The surface covered by this binder is a mostly greasy patch with a polar rim. Aromatic and aliphatic side chains from strands and helices form its middle, while serines, an acidic residue and exposed backbone lie around them. It belongs to ribosomal silencing factor RsfS from a Bacillota bacterium, and the sequence shown may be one domain of that protein. The binder is a 77-residue minibinder made of three helices.

Target, RsfS: MFMLKAVKLAGEAAEEKKAADIKILDISSRSSFTDYFILATGLNKIHTRAVADFVEETLAGQGVLPFSKGGYQEGEWILLDYLDFVVHIFTPEARDYYQLERLWHQD

Starting binder: PSREEEILEEFYELAKKFVDENYEENVKKRGLSLEEFARLFSVHALMIAAKHKMTLDEFEGYLEDLAEMVFELVEEL

The two are predicted to dock like this:
Amino acid sequence: MFMLKAVKLAGEAAEEKKAADIKILDISSRSSFTDYFILATGLNKIHTRAVADFVEETLAGQGVLPFSKGGYQEGEWILLDYLDFVVHIFTPEARDYYQLERLWHQD
Amino acid sequence: PSREEEILEEFYELAKKFVDENYEENVKKRGLSLEEFARLFSVHALMIAAKHKMTLDEFEGYLEDLAEMVFELVEEL
Repeated sequence: MFMLKAVKLAGEAAEEKKAADIKILDISSRSSFTDYFILATGLNKIHTRAVADFVEETLAGQGVLPFSKGGYQEGEWILLDYLDFVVHIFTPEARDYYQLERLWHQD
Repeated sequence: PSREEEILEEFYELAKKFVDENYEENVKKRGLSLEEFARLFSVHALMIAAKHKMTLDEFEGYLEDLAEMVFELVEEL
């Protein structure tokens, strides 16, 4: 599966699981460790885990497995690292506090 | 301590925990190269970067230091 198809599928899976405020950021010109960030917001830490589970399951159905995961137990900011892209799933409070979209996007 | 010194100390403490908890599974069992393992740590270090409101350019400037922390800690195992 081509990487861009996997990025789009991850965004679609998050939307299907009712995540909000989904953004796909192409950071390939500014980053040496990944090409895309996918940002999504769950209602709370139970919902963020459910979104992460569904994204992972959906991509696994296409043979795409994460290189690593982070933050799943806490649920406030979950990372799914696929090397060429990283999926970030936040509670609303974490999304507002960290503002990765603003800090890591070129204006 | 300065802002930079605080950041480097937080990265180093995270690197110690990361190496201790993840080296056997990812290097010994999964067969990751040391470079791949250091890259894995760099993604986890994003949380510290975000805490300190780093820009992407600023975070990129720490990537060599992050990798060196991991390489040195692995050598001490």

At the centre of the patch lie the target's F33, F37, W77, L79 and W104, met by the binder's V43, L46, M47, A50 and F59. At one edge, the binder's R30 and R39 reached the target's F67 and L83 backbone, and R39 also paired with the acidic D81. At another, the binder's E60 bonded to S31 and S32. K53 held the backbone of Y97.

Structures and binding changes alike were computed by a model that scores predicted interfaces; none was measured. Each variant below was compared with the template, the best-ranked design up to that point.

**Variant E36L/M47F**

Two helix 2 residues were replaced. The binder's E36 made only slight contact with the target's F67, while M47 lay against W77. Owing to E36L/M47F, the complex was predicted to weaken greatly, and the template was kept. The model could not place the altered interface confidently, so no new contacts can be read. The rigid, bulky phenylalanine may have fitted less well beside W77 than flexible methionine, but the pair does not separate the two effects.

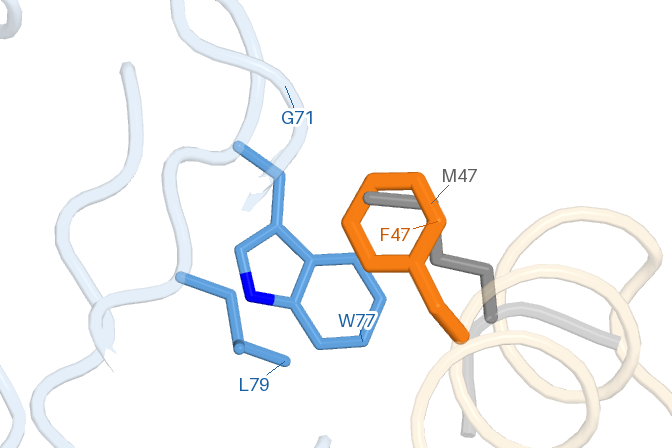
Close-up of M47F, with the old side chain gray, the new one orange and the target's G71, W77 and L79 blue. The close-ups each come from a single predicted structure, whose polar contacts are dashed; only those that persist from model to model count as bonds in the text.

**Variant R30H/R39Q**

The binder's R30, on helix 1, bonded to the backbone of the target's F67 and lay against its ring. R39, on helix 2, bonded to the backbone of F33 and L83 and formed a salt bridge with D81. R30H/R39Q was a predicted loss for binding, so the template stood. H30 had no lasting contact with the target; Q39 kept only the bond to F33's backbone, along with contact to F33 and L83. Neutral glutamine cannot replace arginine's charge near D81, which probably contributed.

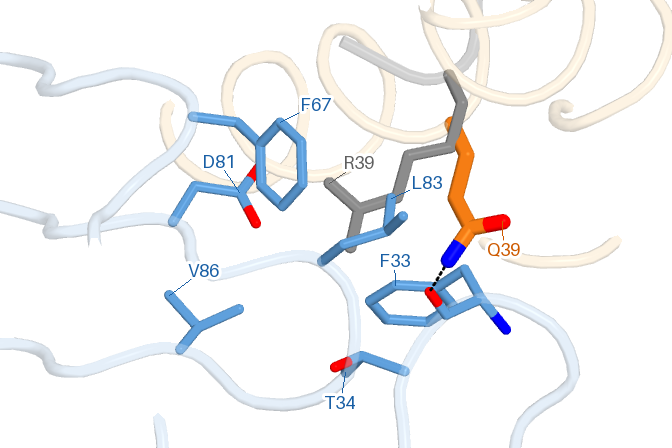
Close-up of R39Q, with the target's F33, T34, F67, D81, L83 and V86.

**Variant M47S/E60Q**

Here M47, resting on the target's W77, was replaced together with E60, the helix 3 residue bonded to S31 and S32. In the M47S/E60Q variant, the bond with the target was computed to be far weaker than in the template, which was retained. No reliable arrangement emerged for either new side chain. Serine is small and polar, and probably covers W77 poorly; what E60Q contributed remains unknown.

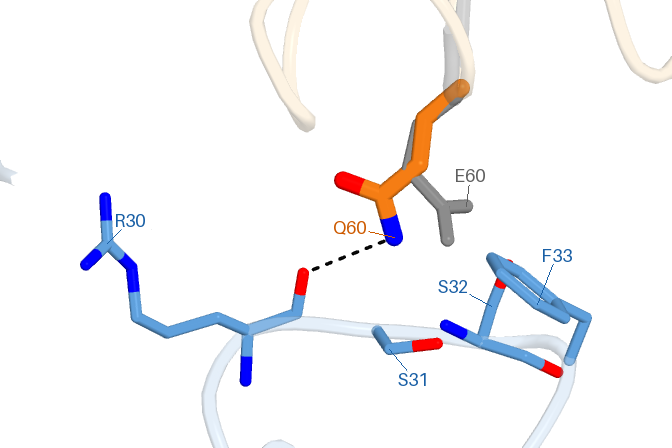
Close-up of E60Q, with the target's R30, S31, S32 and F33.

**Variant M54A/L63Y**

The binder's M54, in a loop, grazed the target's L103 and W104, and L63, on helix 3, grazed S32 and F33. Following M54A/L63Y, the binder was expected to hold the target much more tightly, and this variant became the template. Y63 now lay firmly against S32, while A54 only brushed L103. Elsewhere, N26 gained a bond to F67's backbone and R30's bond moved from F67's backbone to L65's, although R39 lost its links to D81 and L83's backbone. The larger tyrosine may have covered the rim better, but neither substitution was tested alone.

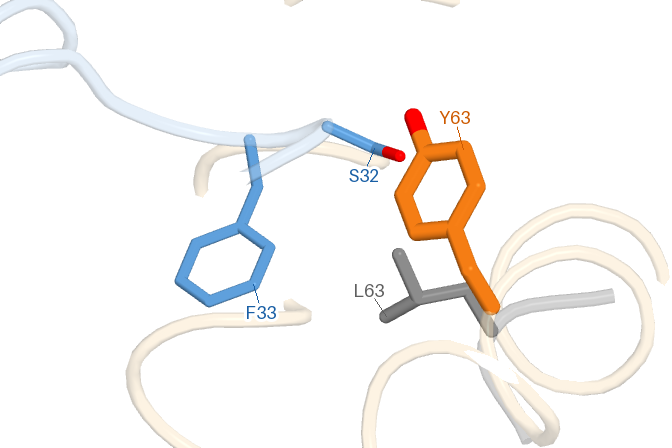
Close-up of L63Y, with the target's S32 and F33.

**Variant N22A/F59Y**

The binder's N22, on helix 1, lightly touched the target's F67 and S68. F59, on helix 3, sat against F33 and W104. What N22A/F59Y produced, where the target is concerned, was much weaker predicted binding, and the template did not change. The modelled interface was too uncertain to assign new contacts. Tyrosine adds a polar hydroxyl to a ring that had faced two aromatic residues, a possible but unisolated cause.

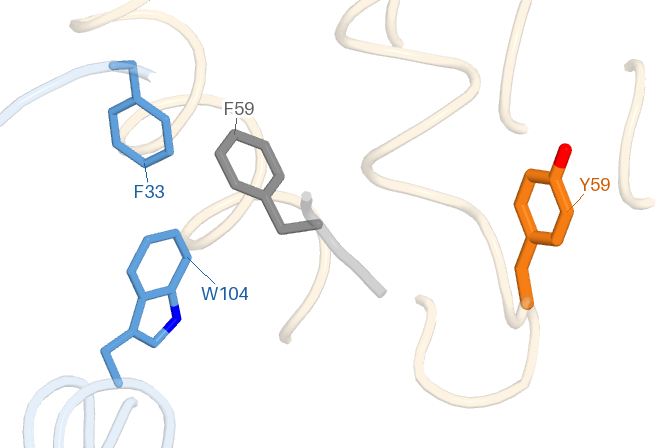
Close-up of F59Y, the variant laid onto the earlier design's pose, with the target's F33 and W104.

**Variant V43Q/L56V**

The binder's V43, near the middle of helix 2, touched the target's F33, L79, D81 and V86. L56, at the start of helix 3, touched R30 and W104. Owing to V43Q/L56V, the complex was predicted to weaken greatly, and the template was kept. The binder settled differently on the surface: Q43 met only G70 and L79, and the bonds from N26 and R30 to the target's backbone disappeared, though R39 regained its salt bridge with D81. V56 kept both of L56's contacts. Q43 probably gave up apolar contact without finding a polar partner in return.

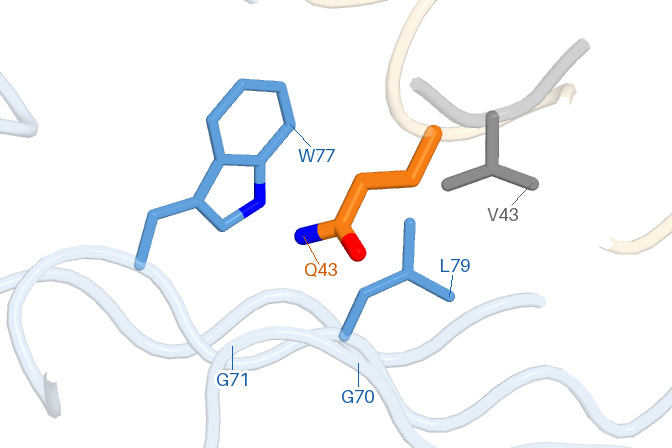
Close-up of V43Q, the old binder laid onto the new pose, with the target's G70, G71, W77 and L79.

**Variant R39V/L56F**

In the template, the binder's R39 bonded to the backbone of the target's F33 and lay against that residue, and L56 touched R30 and W104. R39V/L56F was a large predicted loss for binding, and was not carried forward. V39 still touched F33, and F56 added L103 to its contacts, but Y63 lost S32 and E36 lost L83. Valine's side chain can neither hydrogen-bond nor carry charge, a likely part of the loss.

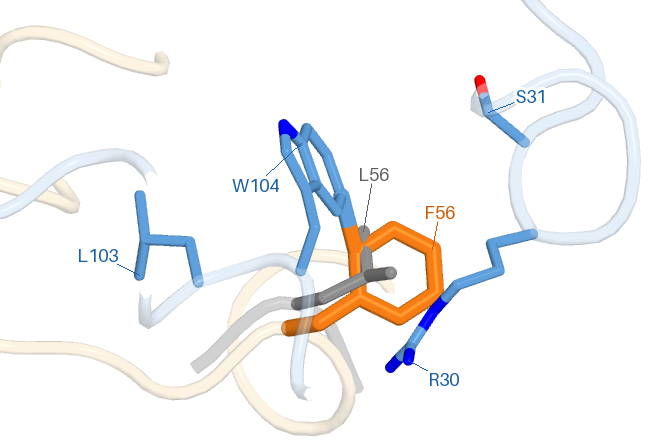
Close-up of L56F, with the target's R30, S31, L103 and W104.

**Variant E36Q/V43N**

The binder's E36 now leaned on the target's L83, and V43 on F33, L79, D81 and V86. In the E36Q/V43N variant, the bond with the target was predicted to be stronger than in the template, and the variant took its place. Q36 kept L83. N43 gave up F33 and L79 but bonded to D81 and to L83's backbone, while H44 newly reached K69 and D81. Asparagine's polar side chain probably suits this edge because it finds partners there, though E36Q may also have helped.

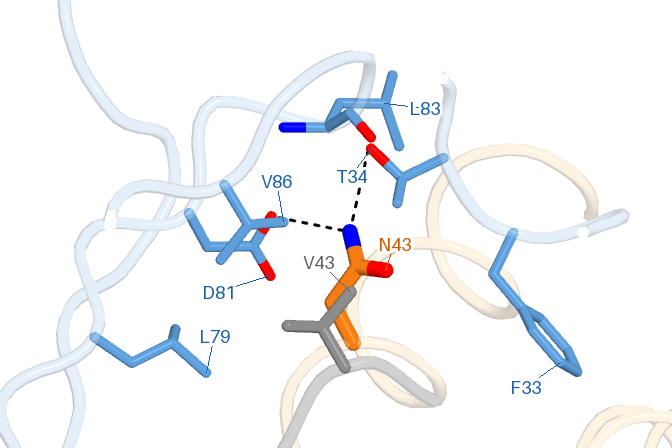
Close-up of V43N, with the target's F33, T34, L79, D81, L83 and V86.

**Variant R30Q/L56V**

The binder's R30 bonded to the backbone of the target's L65 and P66 and covered F67; L56 touched R30 and W104. Following R30Q/L56V, the binder was expected to hold the target about as tightly as the template, which was retained. Q30 kept only F67, and V56 exchanged R30 for L103. N43 also lost its bond to L83's backbone. The contacts do not explain why these losses cost so little.

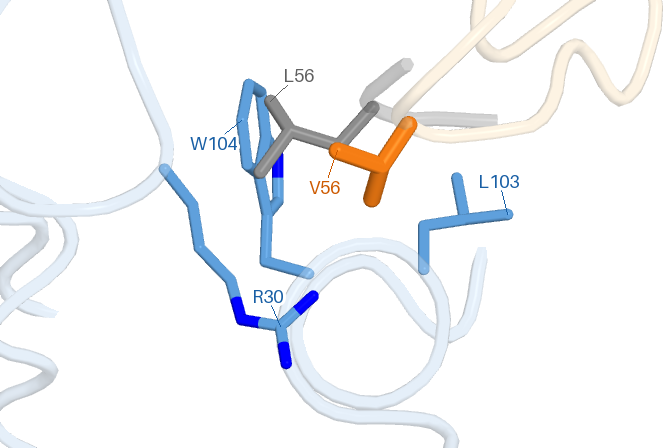
Close-up of L56V, with the target's R30, L103 and W104.

**Variant N43V/E60L**

This variant returned valine to position 43, where N43 bonded to the target's D81 and L83 backbone, and replaced E60, which bonded to S32 and touched S31. What N43V/E60L produced, where the target is concerned, was much weaker predicted binding, so the template remained. The new contacts could not be resolved with confidence. Neither new side chain can hydrogen-bond, which plausibly left polar partners unsatisfied.

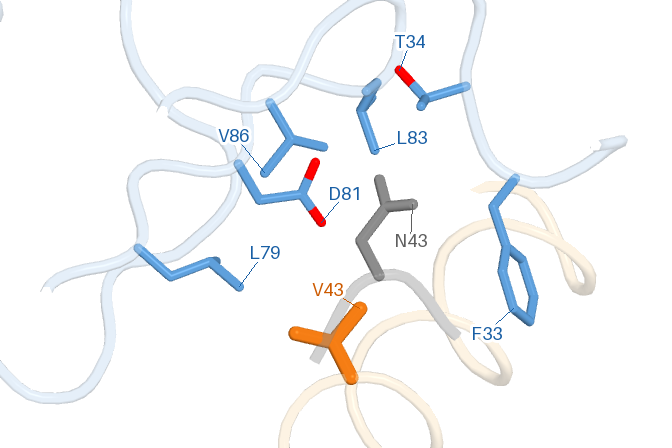
Close-up of N43V, with the target's F33, T34, L79, D81, L83 and V86.

**Variant A49Y/K51R**

The binder's A49 had no lasting contact with the target, while K51 lay against Y98. Owing to A49Y/K51R, the complex was predicted to weaken greatly, and the template was kept. Y49 merely grazed W104, R51 stayed on Y98, and H44 lost K69. These changes do not account for so large a loss; crowding by the bulky tyrosine is one possibility.

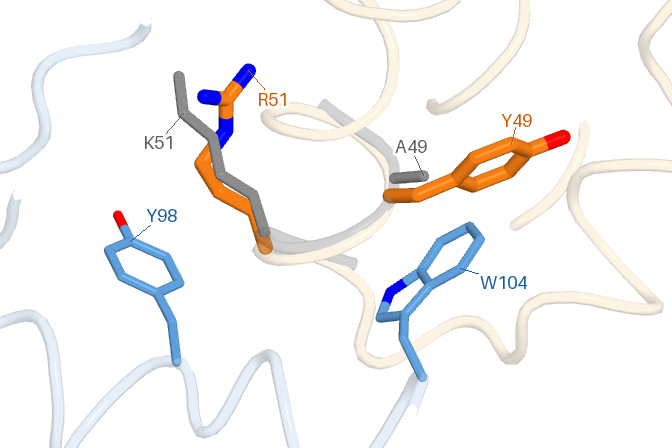
Close-up of K51R and A49Y, with the target's Y98 and W104.

**Variant F18T/A50I**

The binder's F18, on helix 1, skimmed the target's S68, and A50, on helix 2, rested on W77. F18T/A50I was a predicted loss for binding, leaving the template in place. T18 lost its slight contact. I50 kept W77 and added Y98, L100 and L103, but L46 lost L100, F59 lost W104 and E60 lost S32. The larger isoleucine may have gained contact at its neighbours' expense.

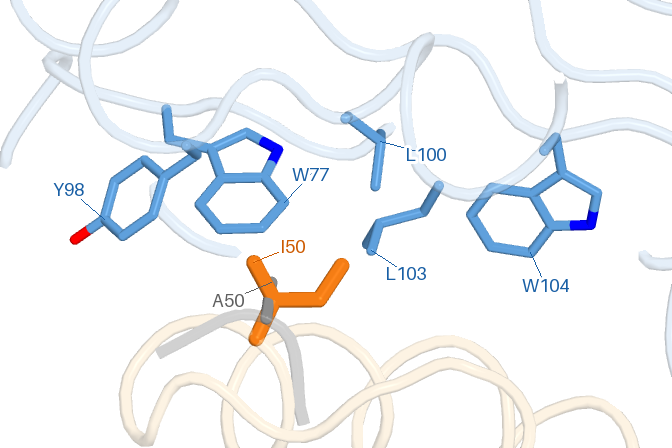
Close-up of A50I, with the target's W77, Y98, L100, L103 and W104.

**Variant A50W/K51W**

Both A50, against the target's W77, and K51, against Y98, became tryptophan. In the A50W/K51W variant, the bond with the target was predicted to be weaker than in the template, which was retained. W50 reached W77, F90, Y98 and L100, and W51 moved to Y97. More contact did not bring a better prediction, perhaps because two such large side chains fit poorly side by side.

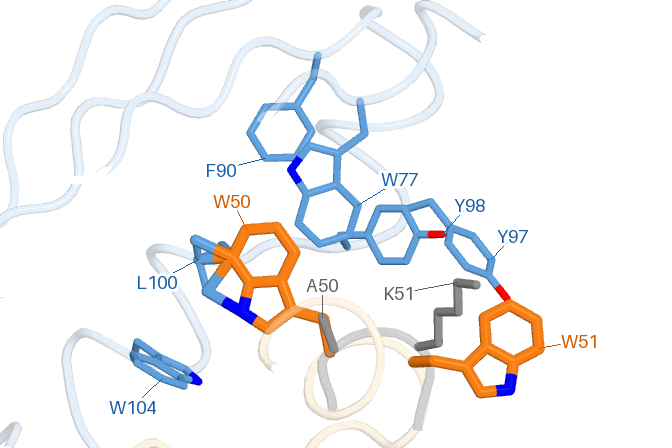
Close-up of A50W and K51W, with the target's W77, F90, Y97, Y98, L100 and W104.

**Variant Q36F/A49E**

The binder's Q36 lay against the target's L83; A49 made no lasting contact. Following Q36F/A49E, the binder was expected to hold the target far less tightly, and the template stood. Neither replacement could be placed reliably. Both were larger than the residues they replaced, and poor fit is a reasonable but untested explanation.

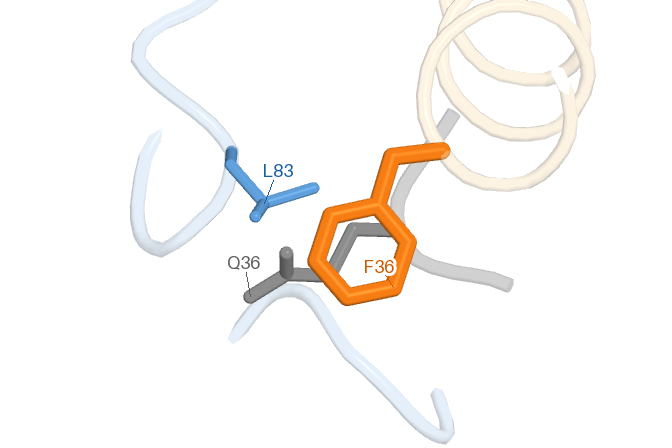
Close-up of Q36F, with the target's L83.

**Variant K51E/L66M**

The binder's K51 lay against the target's Y98, and L66, on helix 3, grazed F33. What K51E/L66M produced, where the target is concerned, was essentially unaltered predicted binding, and the template was kept. E51 bonded to Y98, and the binder's D57 formed a salt bridge with the target's R30. M66 lost F33, while H44 lost S68, K69 and L79. The new polar links may have offset the losses.

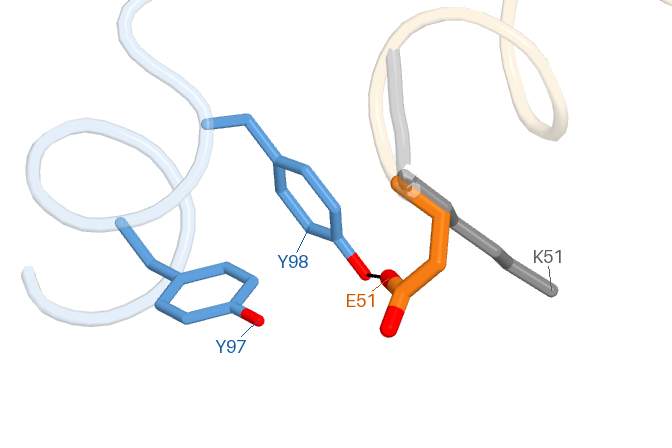
Close-up of K51E, with the target's Y97 and Y98.

**Variant L40K/E60L**

The binder's L40 covered the target's F67, D81 and L83, and E60 again held S31 and S32. Owing to L40K/E60L, the complex was predicted to weaken greatly, and the template did not change. No dependable contacts could be assigned. Lysine places a charge where leucine had met F67 and L83, and leucine at 60 cannot bond to S32; either could have contributed.

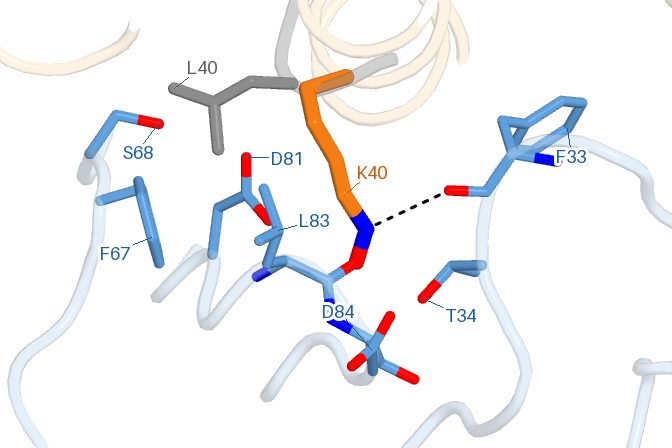
Close-up of L40K, with the target's F33, T34, F67, S68, D81, L83 and D84.

**Variant D20K/F37L**

Neither the binder's D20, on helix 1, nor its F37, on helix 2, had lasting contact with the target. D20K/F37L was a predicted gain for binding, and the variant became the template. K20 and L37 still touched nothing on the target; the one new contact was L40 against S68. That is too little to explain the gain.

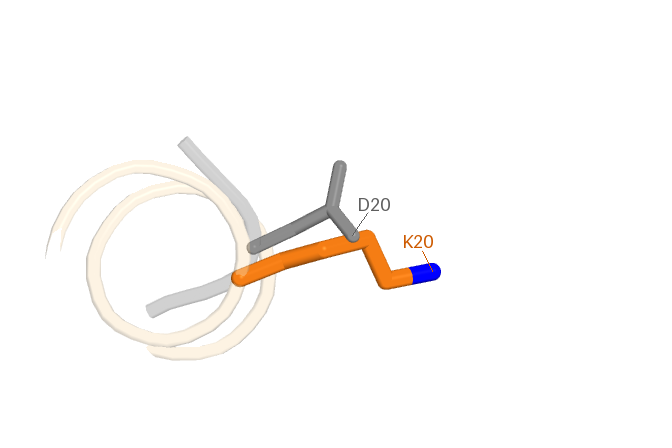
Close-up of D20K, where no target residue is close enough to be drawn.

**The final design**

This last template was the overall best, predicted to bind far more strongly than the starting design. It carries D20K, E36Q, F37L, V43N, M54A and L63Y.

Final binder: PSREEEILEEFYELAKKFVKENYEENVKKRGLSLEQLARLFSNHALMIAAKHKATLDEFEGYYEDLAEMVFELVEEL

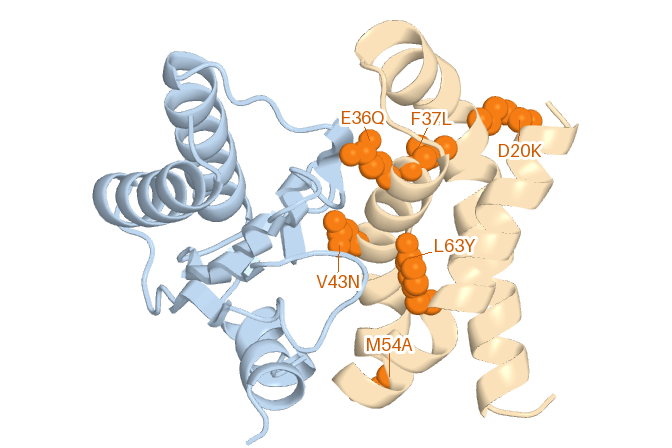
The whole final complex, with the target pale blue, the binder pale orange and the side chains that differ from the start shown as orange spheres.

**What this target wants from a binder**

The predictions favor an apolar core on the binder: L46, M47, L56 and F59 over the target's F37, W77, L79 and W104, with L40 over F67 and L83. Methionine at 47 outranked both phenylalanine and serine, though each was tested with a partner. Position 56 seemed more tolerant, since valine there appeared in one neutral variant as well as one losing one.

Around that core, they favor polar side chains that find partners. N43 suits D81 and the backbone of L83, whereas glutamine at 43 did not secure those bonds. R39 should probably stay, as both of its replacements appeared in losing variants. E60 serves S31 and S32, and Y63 adds cover beside it. At 36, glutamine did well, while leucine and phenylalanine appeared only in losing pairs. R30 looks less critical, since glutamine there was tolerated.

The main things to avoid are bulk at 49 and 50, even when it adds contacts, and the loss of polar groups along the rim. Because every variant joined two substitutions, these lessons describe likely preferences, not proven single-residue effects.